Substitutions in an antibody Fv against Emiliania huxleyi peptidylprolyl isomerase

The starting design was an antibody Fv: VH: QVQLVQSGAEVKKPGASVKVSCRASGYTFLDHAISWVRQAPGQGLEWMGWINPDTGGTDYSQKLQGRVTMTTDTSTNTVYMELRTLQSDDTAVYYCARLSDGPPFYPEEEGKDVWGQGTTVTVSS VL: DVVMTQSPLSLPVTLGQPASISCRSSQSVDDDDGNKWLNWFQQGPGQSPRRLIYKASNRDSGVPDRFSGSGSGTDFTLKISRVEAEDVGVYYCMQTLHKPYTFGGGTKVEIK

Its target was a peptidylprolyl isomerase sequence from Emiliania huxleyi: GATADTGSRVSVHYQGRLADGTVFDSSRREDGSVSPFSYTVGAGQGIRGWEQGIAGMQVGEVRRLTIPPALGYGEKGAGNVPPNATLIYDVELVRI

In CDR-H3, heavy Pro104, Phe105 and Tyr106 lay against a patch formed by target Phe37, Gln45 to Ile47, and Trp50. Heavy Trp50 covered the target loop at Gly42 and Ala43, while heavy Leu30 and Asp54 met target Arg48. The light chain faced the strands carrying target Arg9, Ser38 and Arg95. Numbering runs sequentially along each chain. All structures and changes in binding described here were predicted, not measured.

The first mutant carried light D33W. The aspartate had hydrogen-bonded to target Ser11 and Ser38, rested on Pro36 and formed a salt bridge with Arg95. The modelled interface deteriorated, and the starting design remained the incumbent, the best so far. The mutant could not be placed reliably, probably because a bulky, neutral indole could not replace the carboxylate's polar bonds.

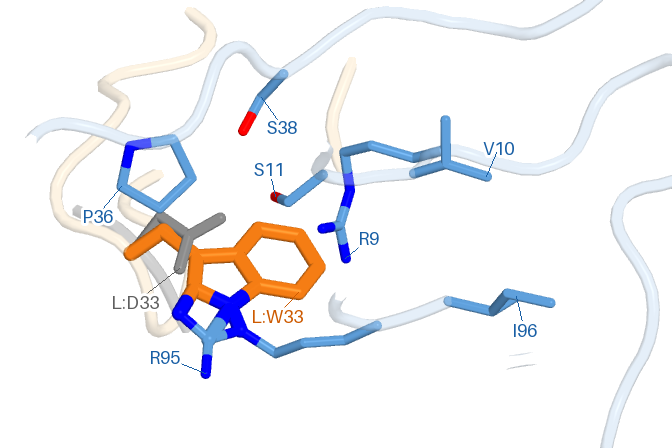
Light D33W near target Ser11, Pro36, Ser38 and Arg95, with the old side chain gray, the new one orange and target residues blue. Throughout, dashed lines are the polar contacts of just the one model drawn; the text counts only contacts that most of the models share.

Heavy W50I came together with light Y101F. The tryptophan had covered target Thr6, Gly7, Gly42 and Ala43, whereas the tyrosine only grazed target Arg9 and Thr40. The pair was expected to hurt. No dependable pose emerged. Losing a broad ring over small residues was a plausible cause, but neither substitution was tested alone.

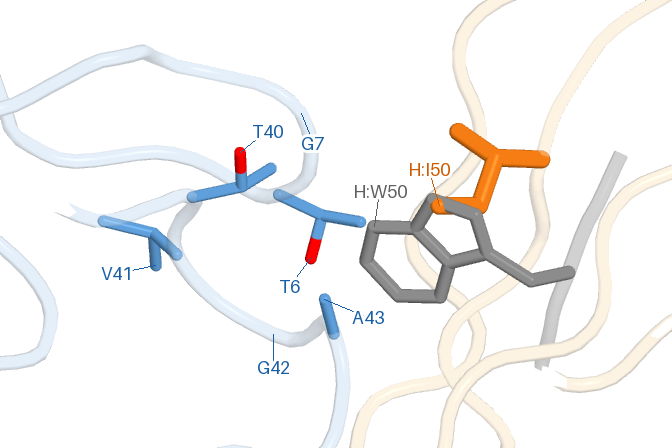
Heavy W50I beside target Thr6, Gly7, Gly42 and Ala43.

Light K99S shortened a CDR-L3 lysine that hydrogen-bonded to the backbone of target Gly7. Predicted binding was about the same, and the incumbent stayed. Serine made no lasting contact, while heavy Pro107 gained one with target Ala78, so the lysine's bond may have been minor or its loss offset.

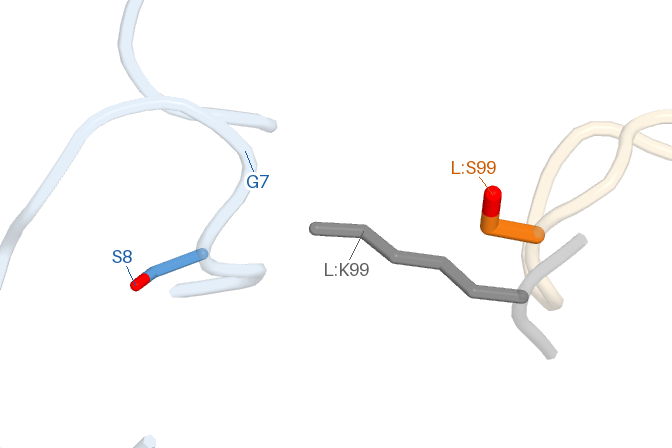
Light K99S with target Gly7 and Ser8.

In CDR-H1, heavy L30W enlarged a leucine that lay against target Arg48. The modelled interface deteriorated. The complex had no trustworthy arrangement to inspect, though the indole may have fitted poorly where leucine had met the arginine.

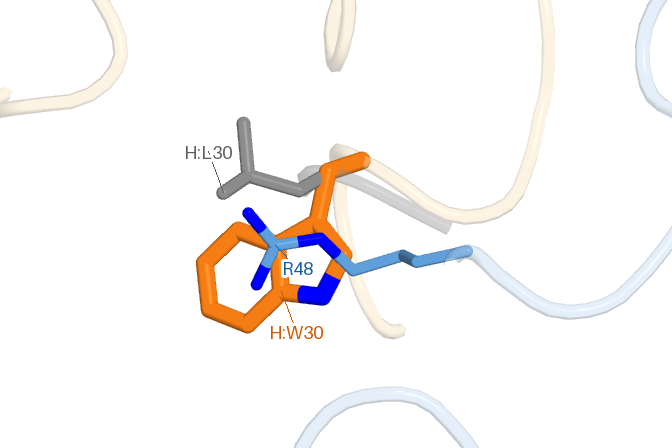
Heavy L30W next to target Arg48.

Heavy A33G, in the same loop, removed a methyl group that touched target Ala43. The modelled interface held level, and alanine was retained. The glycine formed a main-chain hydrogen bond with the backbone of target Gly44, perhaps a fair exchange for the lost packing.

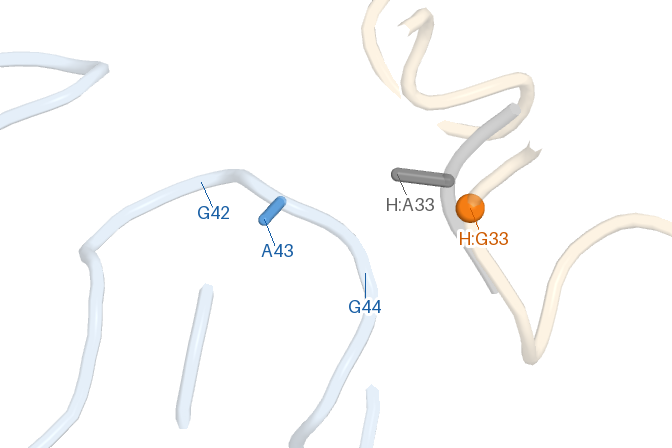
Heavy A33G alongside target Gly42, Ala43 and Gly44.

Light D32E lengthened a CDR-L1 aspartate that leaned on target Arg95. The modelled interface improved, and this mutant became the incumbent. Glutamate kept the packing and added a salt bridge to the same arginine. Its extra methylene probably brought the carboxylate within reach of the positively charged guanidinium group.

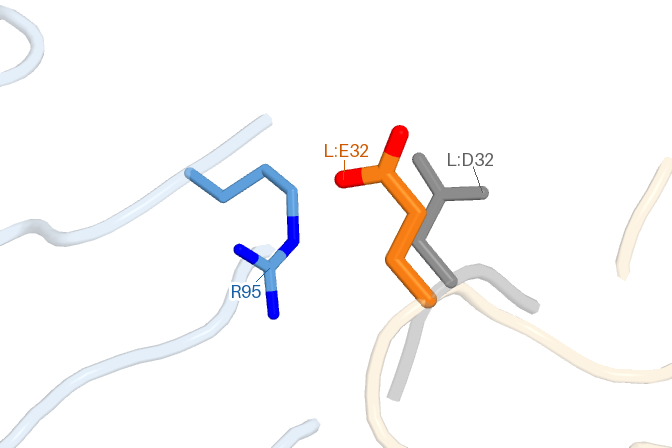
Light D32E with target Arg95.

Light K36Q removed a charge from a CDR-L1 position with no persistent target contact. It was expected to make little difference and was not kept. Glutamine also stayed clear of the target, and although light Leu97 settled against target Arg9, that brought no evident benefit.

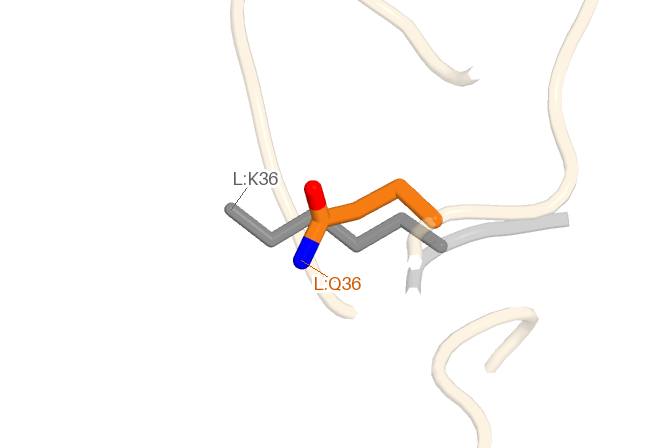
Light K36Q, with no target residue near enough to draw.

Heavy L30M put a flexible, unbranched side chain in place of the leucine against target Arg48. The substitution was expected to hurt. Methionine still touched the arginine, and the backbone of heavy Asp101 gained a hydrogen bond to target Gln45, so the contacts did not explain the decline. Together with the tryptophan result, it suggested a preference for leucine's compact, branched shape.

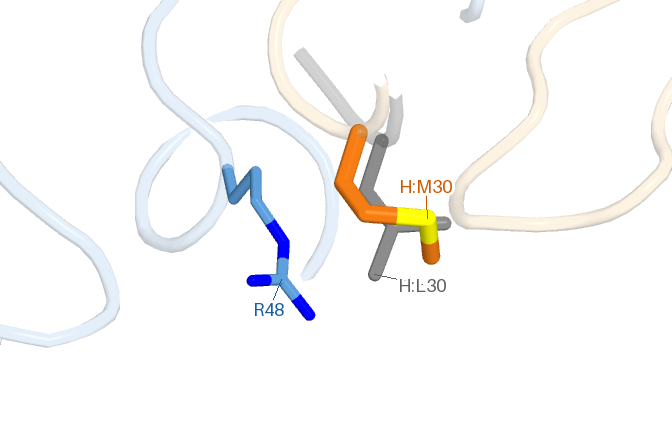
Heavy L30M beside target Arg48.

The next mutant combined light D31A and light Y101R. The aspartate had been in marginal contact with target Ser38, and the tyrosine with target Arg9 and Thr40. The modelled interface deteriorated sharply, leaving no reliable pose. Removing an acid and adding a base near target Arg9 may have caused repulsion, though the blame could not be divided between them.

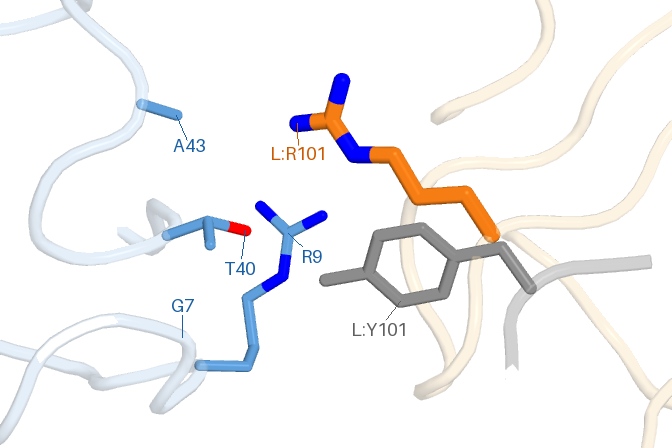
Light Y101R among target Gly7, Arg9, Thr40 and Ala43.

Light N35G deleted a CDR-L1 side chain that hydrogen-bonded to target Ser38. This was expected to hurt binding. Glycine lost hold of the target, and new packing by light Trp37 on target Tyr39 and light Leu97 on target Arg9 did not compensate. The missing polar side chain or a looser loop could have been responsible.

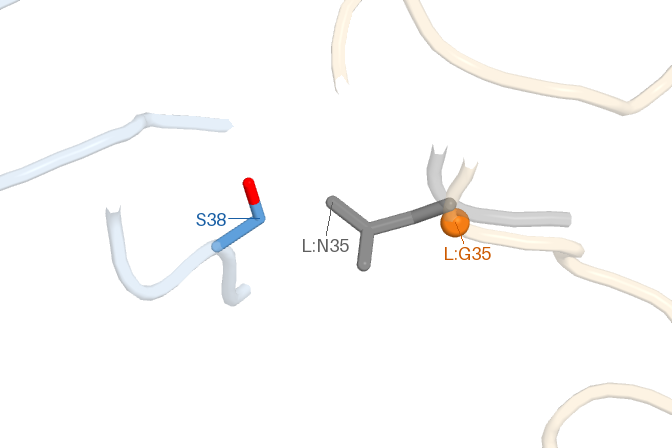
Light N35G near target Ser38.

Heavy G111T added a side chain at a CDR-H3 glycine that had no regular partner on the target. The modelled interface improved, giving a new incumbent that also carried light D32E. Threonine made no steady contact either, so direct interactions did not account for the gain. A beta-branched residue may have restrained the loop in a useful shape.

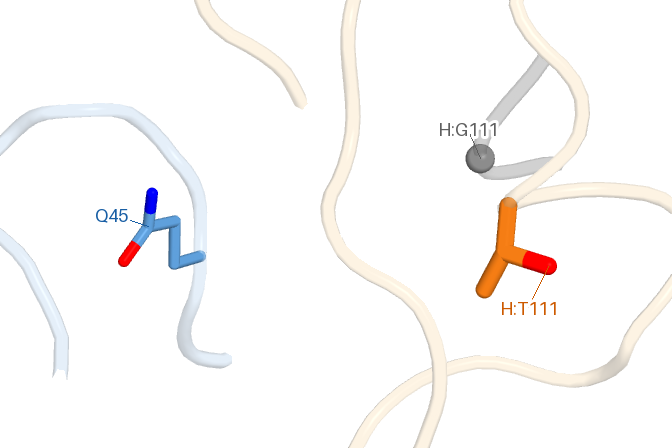
Heavy G111T with target Gln45.

Heavy Y106F took the hydroxyl from a tyrosine that hydrogen-bonded to the backbone of target Gly46 and pressed against Gly46 and Ile47. Relative to the new incumbent, the modelled interface deteriorated. Phenylalanine lay on target Gln45 and Gly46 without the hydrogen bond, suggesting that the hydroxyl had helped to anchor the ring.

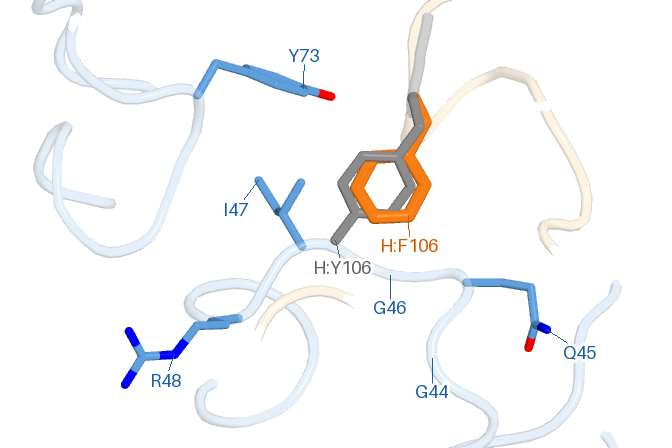
Heavy Y106F by target Gln45, Gly46, Ile47 and Tyr73.

Light N35D exchanged the amide bonded to target Ser38 for an acid of similar size. Predicted binding hardly moved, and asparagine stayed. Aspartate only brushed the serine. Since glycine had fared worse, a small polar side chain seemed to matter more here than that particular hydrogen bond.

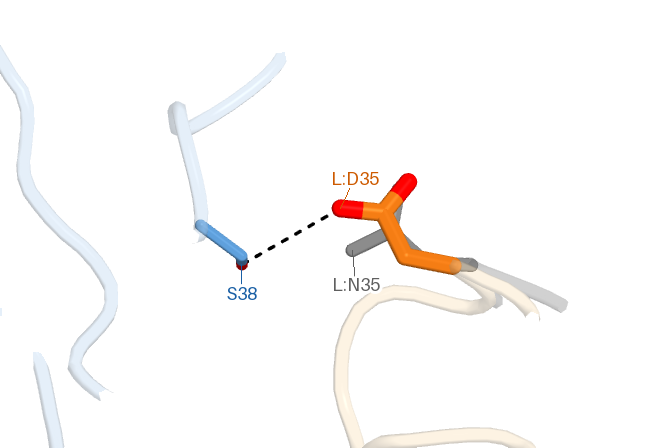
Light N35D next to target Ser38.

Light Y101P replaced the CDR-L3 tyrosine, which in the incumbent just skimmed target Thr40. The modelled interface deteriorated. Proline found no stable contact, and hydrogen bonds were lost from light Asn35 to target Ser38 and from light Lys99 to the backbone of target Gly7. Proline's rigid backbone or the loss of the aromatic ring may have shifted the light-chain loops.

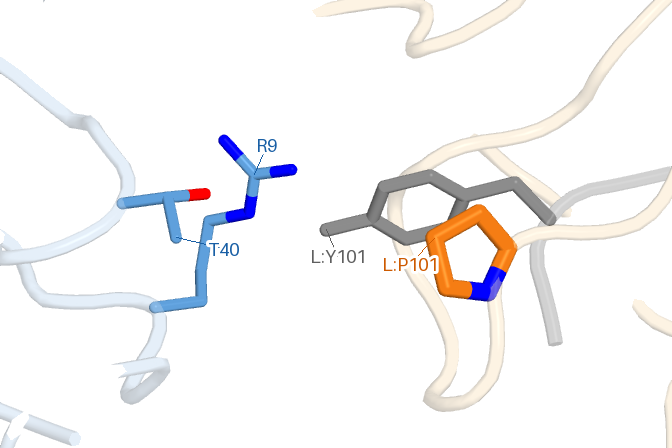
Light Y101P with target Arg9 and Thr40.

Heavy D101E was paired with light D60L. The heavy-chain aspartate, in CDR-H3, had touched and hydrogen-bonded to target Gln45, while the light-chain one, in CDR-L2, had no consistent target contact. Together they were expected to help, and the mutant became the incumbent. Glutamate kept the same interactions and leucine gained none, so the contacts neither explained the improvement nor showed which substitution produced it.

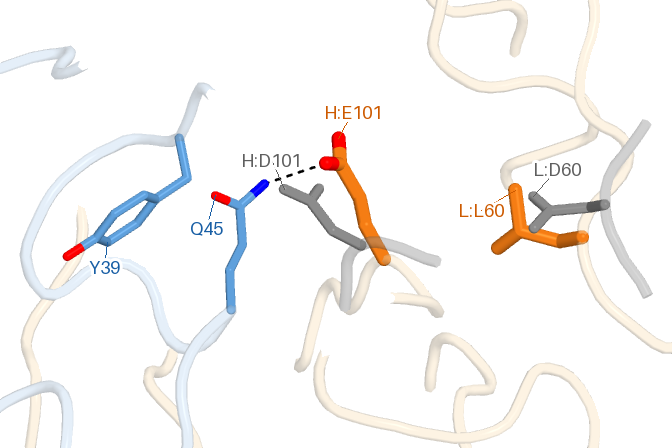
Heavy D101E and light D60L, with target Tyr39 and Gln45.

The best design overall carried light D32E, heavy G111T, heavy D101E and light D60L: VH: QVQLVQSGAEVKKPGASVKVSCRASGYTFLDHAISWVRQAPGQGLEWMGWINPDTGGTDYSQKLQGRVTMTTDTSTNTVYMELRTLQSDDTAVYYCARLSEGPPFYPEEETKDVWGQGTTVTVSS VL: DVVMTQSPLSLPVTLGQPASISCRSSQSVDDEDGNKWLNWFQQGPGQSPRRLIYKASNRLSGVPDRFSGSGSGTDFTLKISRVEAEDVGVYYCMQTLHKPYTFGGGTKVEIK

Its predicted binding was far better than that of the start, although the interface was modelled with only moderate confidence. Light Asp31 now formed a salt bridge with target Arg9, and heavy Tyr106 was no longer among the steady contacts, leaving its exact role uncertain.

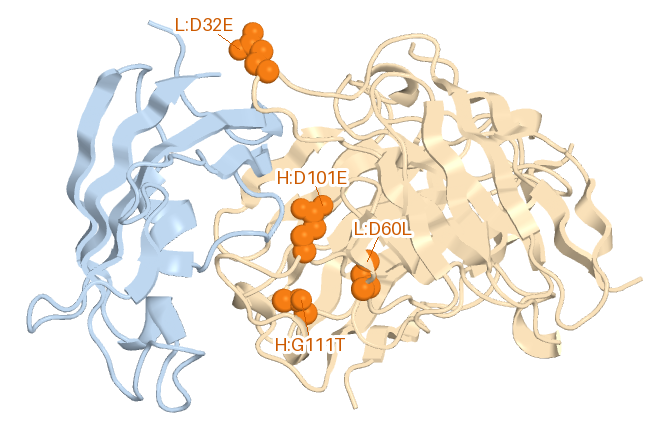
The whole final complex, with the target pale blue, the binder pale orange and side chains that differ from the start as orange spheres.

For this target, the predictions favored an acidic CDR-L1 facing the strand arginines: glutamate at light 32 to reach target Arg95, and aspartate at light 33 to engage that arginine along with target Ser11 and Ser38. Light 35 accepted asparagine or aspartate. On the heavy chain, they favored leucine at 30 against target Arg48, tyrosine over phenylalanine at 106, and threonine over glycine at 111. Heavy Trp50 over the target's Gly42 loop and heavy Glu101 at target Gln45 were supported only by paired substitutions, while heavy Phe105 in the hydrophobic patch and heavy Asp54 at target Arg48 kept their places but went untested. The predictions argued against tryptophan at light 33, tryptophan or methionine at heavy 30, glycine at light 35, proline at light 101 and, more tentatively, added positive charge near target Arg9.